# Fitting a minibinder to a response regulator

How can a small protein cover an oily patch while satisfying the charged and polar groups around it? That was the problem posed by this site on a response regulator transcription factor from Alteromonadaceae, whose sequence here may represent a single domain. All structures and binding effects below are computed, and only experiments could confirm them.

Target sequence: MRILLVDDDPTIIEVFEMHIQHYYKDCFICSATNGIEALEMCRDNTFDLVLTDGKMPKMDGVELSKELKEINYSGVIILLTGYHEMNDGSNLEEFGIAKVLLKPVKLEDVRACIDLVRDKLSSNRQN

Starting design: MAERYSKVELLGMKKEGDKLIFYIKAAGEEAKVTMTENILIVEGLEQLTGTYPAEQFDMVLSAFEDGDKESIVFLLIAILRNIARKKEQ

Modelled complex:
Amino acid sequence: MRILLVDDDPTIIEVFEMHIQHYYKDCFICSATNGIEALEMCRDNTFDLVLTDGKMPKMDGVELSKELKEINYSGVIILLTGYHEMNDGSNLEEFGIAKVLLKPVKLEDVRACIDLVRDKLSSNRQN
Amino acid sequence: MAERYSKVELLGMKKEGDKLIFYIKAAGEEAKVTMTENILIVEGLEQLTGTYPAEQFDMVLSAFEDGDKESIVFLLIAILRNIARKKEQ
């Protein structure tokens, strides 16, 4: 399983990398510090999961998700947001966002997202 | 220097008022890390003793309230390594 972590905070990237690799030995993990870098990486790579912060310099997580949706990117997009209320879930699907995690993010919820994507990949039966 | 803090052993933890207190062993040294919303104080690590801006307090507090010691260890490793990197430049 191939994962892209998108966050401008290196502490968050390091925590997520350590946690994911502790529980999932076969995950390939890349990181990007803004939406522009992440979009470029997605154009050159197939990621099964893109876990992106909502607020980032240059291109934020919502903008990234919309760009990926416009190119029919196959990866699952999950957004991390601080306290931005999400009351109209229909906008998430329109923006290509599969799920939102509210900060402070619990590391067990990161695992739940990975398990959700793994379940989707198994249901497709073509890997 | 940052590589020296790749492992942290959590020896104990408590909350006193608005302070989170962690007793740890890192880089072969026993240390005390005190965290509030704005400030992190490190005592007992020869290279990192000092006062720093708190990072990710809300995430650390959430893990503390859940009793999630594993998450606390991962967070402390990342925080201490980030401090070490900043002190190198």

The target offered hydrophobic side chains, including I12, V15, M18, P104 and L107, alongside acidic D9 and E14, basic K106 and aromatic Y23. The 89-residue binder met them mainly with two helices and the loop preceding the first. Each candidate was made from the best design so far and compared with it. Swaps always refer to the binder.

## 1. R81H

R81H, in the second helix, left predicted binding about the same and was not kept. Arginine had formed a salt bridge with the target's E14. Histidine lay against that glutamate and hydrogen-bonded to it, which may have compensated for the lost charge pair.

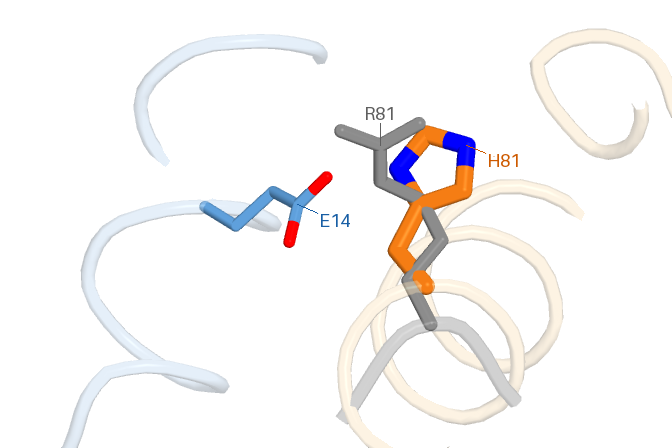
R81H beside the target's E14, with the old side chain gray, the new one orange and target residues blue. Each close-up shows one of several predicted models, with close polar atoms joined by dashes; the text goes by what most predictions agree on, which may be fewer bonds.

## 2. Q56H and R81K

With Q56H and R81K, the binder was predicted to bind more tightly, and both swaps were carried forward. In the loop, H56 preserved glutamine's hydrogen bond to the target's D9 and its contact with I12, while also resting against T11. K81 retained the salt bridge to the target's E14 and lay along its side chain.

Elsewhere, the binder's M59 traded the target's L107 for P104, and binder E55 lost its hydrogen bond to target T11. Histidine's ring plausibly covered more surface, but this comparison could not divide the credit.

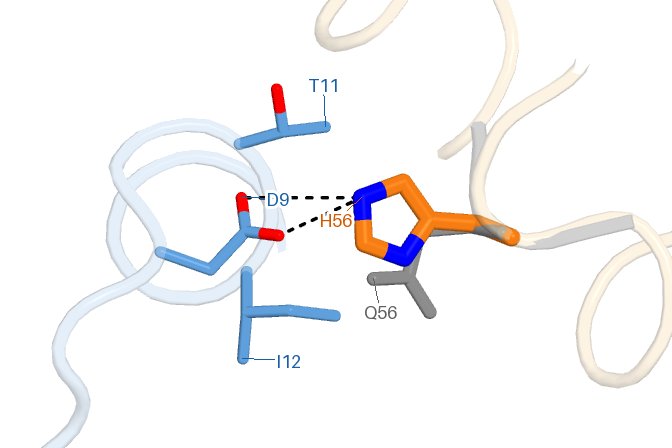
Q56H with the target's D9, T11 and I12.

## 3. D66Y

The candidate carrying D66Y, in the first helix, was predicted to bind more weakly and was dropped. Tyrosine still touched the target's K106 but could not reproduce aspartate's salt bridge, suggesting that charge mattered here. The binder also lost A78's contact with target V15 and N82's hydrogen bond to target T11.

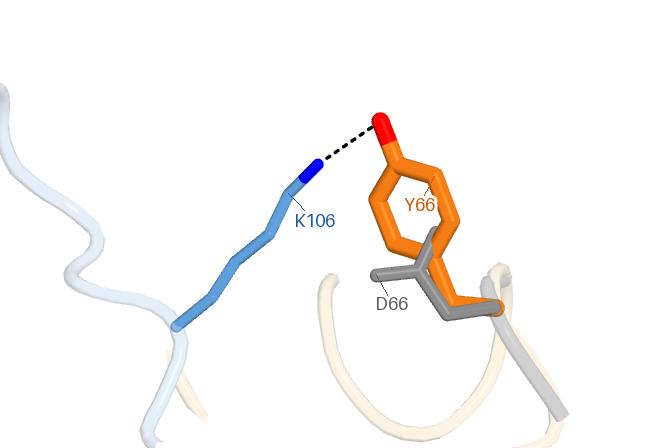
D66Y next to the target's K106.

## 4. D66F and K81L

Combining D66F with K81L gave a design predicted to bind far more weakly, and neither swap was retained. The original residues had formed salt bridges with the target's K106 and E14, respectively. Their hydrophobic replacements could supply neither, a likely cause, although the complex could not be modelled reliably enough to check.

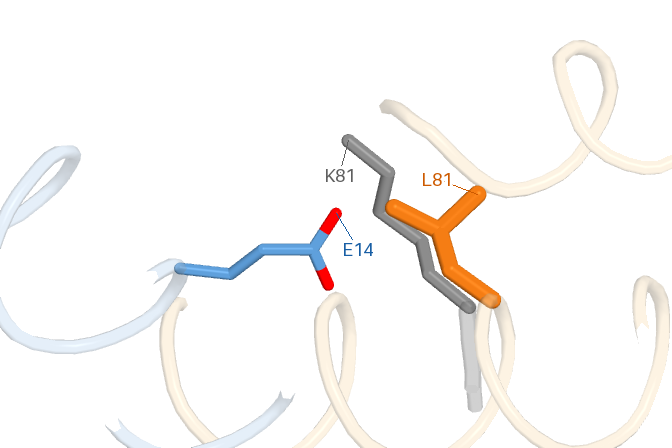
K81L and the target's E14.

## 5. A78G

A78G was predicted to bind more tightly and joined the best design so far. Alanine, in the second helix, had sat against the target's E14 and V15, whereas glycine only grazed T11, E14, V15 and M18. Glycine usually costs helix stability, and the contacts alone did not explain the gain. Perhaps removing the methyl group relieved crowding.

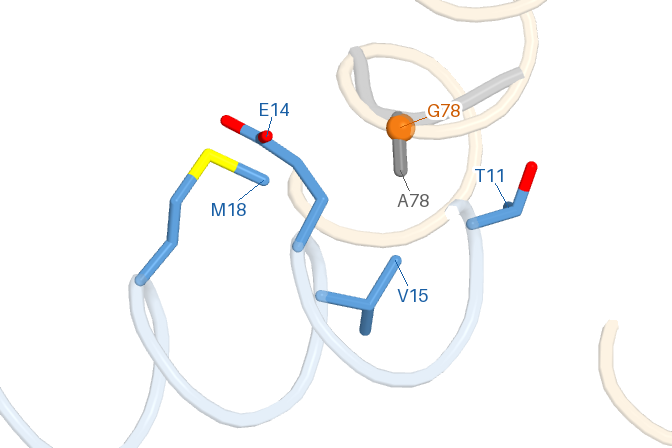
A78G facing the target's T11, E14, V15 and M18.

## 6. G12D and N82Q

After G12D and N82Q, the binder was again predicted to bind more tightly, so both stayed. Binder position 12, in the first strand, had no consistent target contact before or after. In the second helix, the longer Q82 exchanged asparagine's hydrogen bond to the target's T11 for contact with P10, while binder S62 gained contact with target P104. These changes may have helped, but neither swap was tested alone.

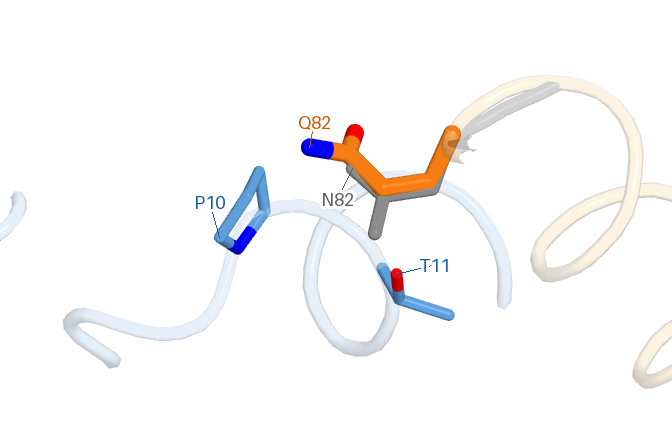
N82Q near the target's P10 and T11.

## 7. E70Y and G78I

E70Y together with G78I was predicted to bind much more weakly, and the pair was discarded. E70, in the second helix, had rested against the target's Y23 and hydrogen-bonded to it. No dependable binding arrangement emerged for the candidate. Branched isoleucine may have crowded the space glycine left open, but losing the glutamate could also have contributed.

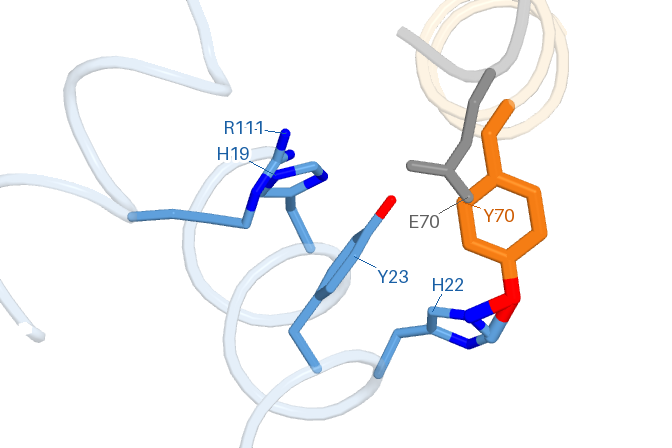
E70Y with the target's H19, H22, Y23 and R111.

## 8. H56R and G78L

The candidate with H56R and G78L was predicted to bind far more weakly and was set aside. Its placement was too uncertain to reveal new contacts. Arginine might seem a natural partner for the target's D9, but it replaced a ring that also fitted against T11 and I12. Leucine again put bulk at binder position 78, so either swap could have been responsible.

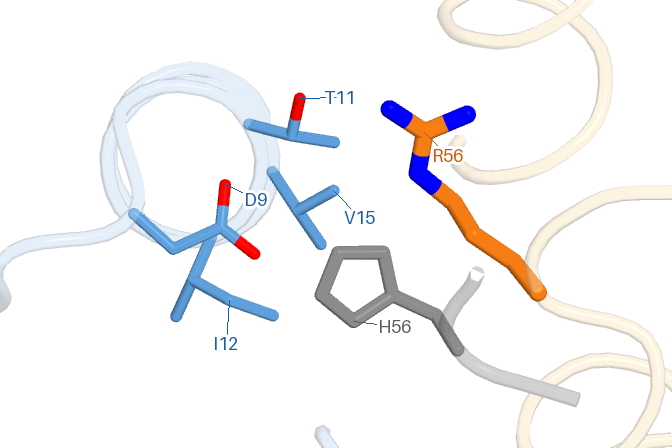
H56R among the target's D9, T11, I12 and V15.

## 9. E70Y and R85Y

Paired with R85Y, E70Y yielded a design predicted to bind much more weakly, and neither was adopted. Y70 leaned on the target's H22, abandoning glutamate's hydrogen bond to Y23. Y85, further along the second helix, lost arginine's salt bridge to target E14 and found no stable partner.

The binder's D66 also approached the target's like-charged E108, and binder S62 left target P104, although binder Q82 reached target T11. These scattered changes suggested that the binder had shifted.

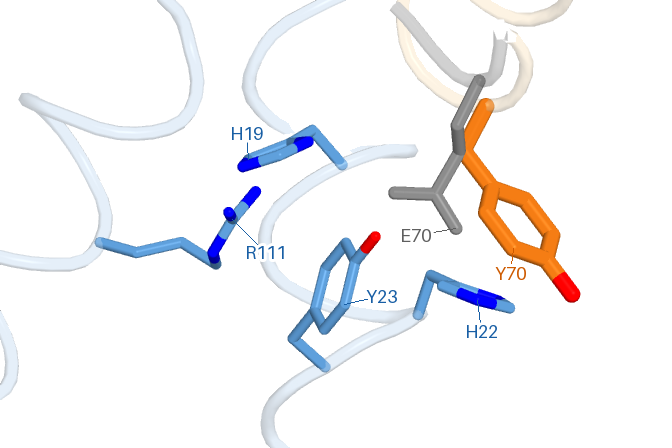
E70Y alongside the target's H19, H22, Y23 and R111.

## 10. M59R and Q82Y

With M59R and Q82Y, the binder was predicted to bind far more weakly, so both were dropped. M59, in the first helix, had nestled against the target's I12 and P104, while Q82 touched P10. The new complex could not be placed with confidence. Burying arginine's charge among hydrophobic residues would probably be costly, though tyrosine's bulk remained another possible cause.

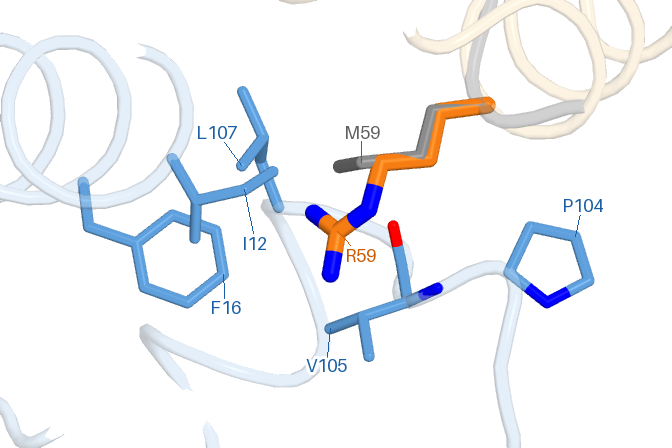
M59R laid onto the earlier design's pose, with the target's I12, F16, P104, V105 and L107.

## 11. E70D

E70D alone was predicted to bind more weakly and was not kept. Aspartate preserved the charge and the hydrogen bond to the target's Y23, but no longer lay against that residue. Binder S62 and Q82 also lost their respective contacts with target P104 and P10. Glutamate's extra methylene apparently provided useful reach.

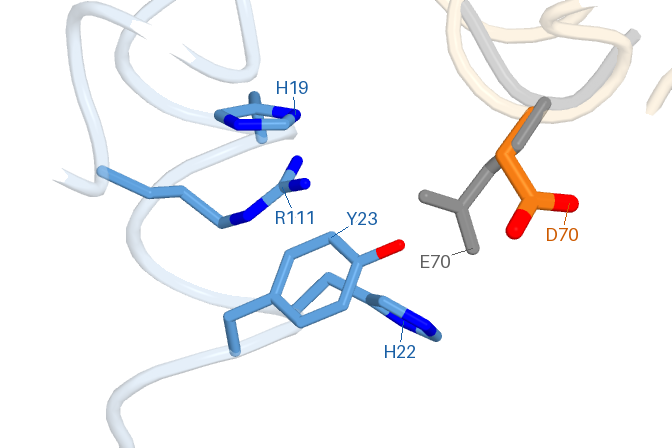
E70D near the target's H19, H22, Y23 and R111.

## 12. K81R

Restoring arginine with K81R made essentially no difference to predicted binding, so lysine stayed. Both residues lay along the target's E14 and formed a salt bridge with it. This hinted that Q56H had driven the gain in candidate 2, although the binder had changed since then.

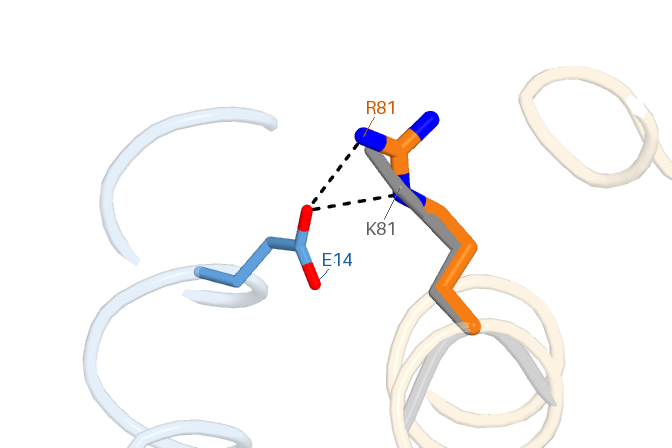
K81R beside the target's E14.

## 13. H56V and E70M

H56V plus E70M was predicted to bind much more weakly and was discarded. V56 touched the target's T11 but lost histidine's contacts with D9 and I12. M70 merely brushed the target's H22 and Y23, without glutamate's hydrogen bond.

Meanwhile, the binder's E55 moved from the target's D9 toward another acid, D7, and formed a salt bridge with K103. That new pairing apparently could not offset the losses at the swapped positions.

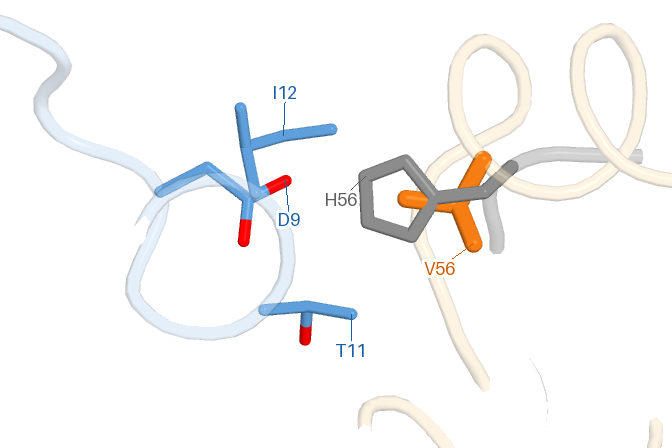
H56V with the target's D9, T11 and I12.

## 14. F74L and K81R

Predicted binding was about unchanged by F74L and K81R, and neither was carried forward. F74, in the second helix, had spanned the target's M18, H19, H22 and L107, while leucine reached only M18 and H19. R81 maintained the salt bridge to target E14, and binder Q82 lost contact with target P10. Since K81R alone had been neutral, a smaller hydrophobic residue seemed sufficient at position 74.

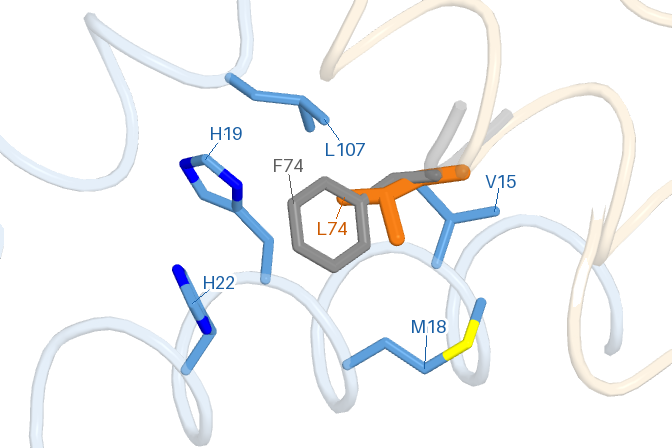
F74L among the target's V15, M18, H19, H22 and L107.

## 15. E70Y and R85E

The combination of E70Y and R85E was predicted to bind far more weakly and was dropped. Y70 again met the target's H22 instead of Y23, and binder D66 again neared target E108. E85 had no lasting contact, perhaps because the target's E14, formerly arginine's partner, now repelled it.

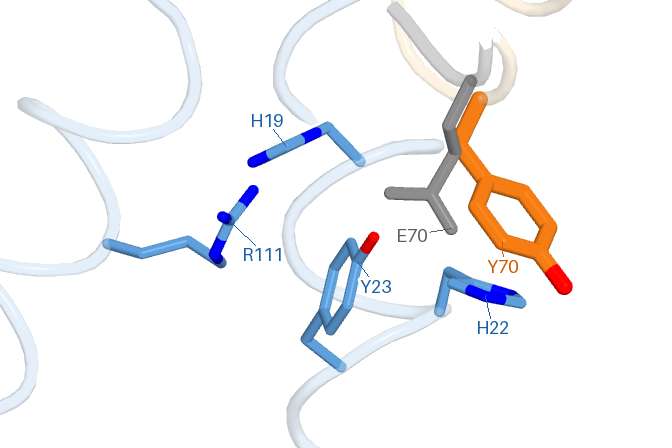
E70Y and the target's H19, H22, Y23 and R111.

## 16. R85Y

On its own, R85Y left predicted binding much as it was, and arginine was retained. Tyrosine only skimmed the target's E14, while binder Q82 gained contact with target T11. The salt bridge from position 85 therefore looked dispensable, pointing to E70Y as the main liability in candidate 9.

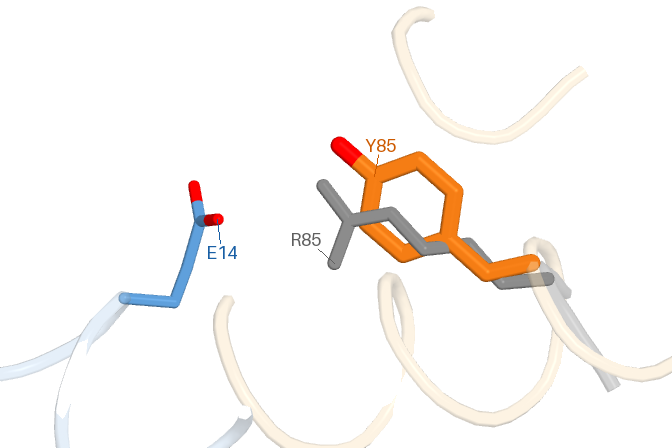
R85Y next to the target's E14.

## What this target wants from a binder

The best design overall was candidate 6, carrying G12D, Q56H, A78G, R81K and N82Q. It was predicted to bind far more tightly than the starting design, with a confidently modelled interface.

Final design: MAERYSKVELLDMKKEGDKLIFYIKAAGEEAKVTMTENILIVEGLEQLTGTYPAEHFDMVLSAFEDGDKESIVFLLIGILKQIARKKEQ

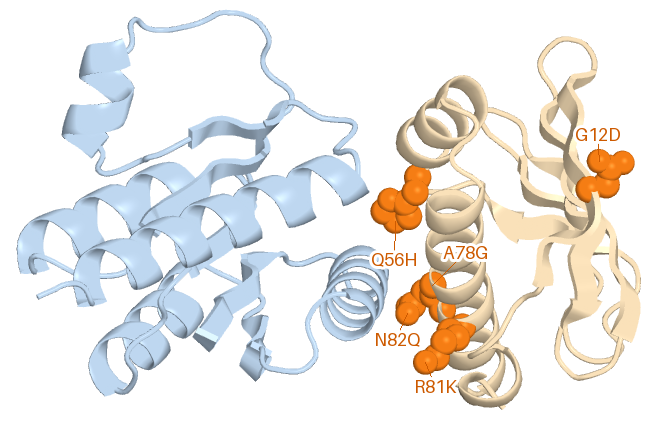
The final complex, with the target pale blue, the binder pale orange and side chains that differ from the start as orange spheres.

The predictions favor a hydrophobic center with well-placed polar partners around it. In the binder, that center includes M59 against target I12 and P104, and phenylalanine or leucine at 74 against target M18 and H19. Binder L75 and I77, which cover target V15 and M18, were never varied. Glycine is favored at 78, where the target seems to leave little room.

Around this center, the predictions favor binder H56 for target D9, T11 and I12, acidic D66 for target K106, and E70, with its full reach, for target Y23. Target E14 accepts lysine, arginine or histidine at binder position 81, while position 85 tolerates tyrosine. Binder Q82 meets target P10, though its benefit was never separated from that of G12D.

The predictions argue against shortening the binder's E70, replacing it with tyrosine, or exchanging D66 for an aromatic residue. Bulk at 78, arginine at 59 and hydrophobic replacements at 56 or 81 also look risky, although those were tested only alongside other swaps.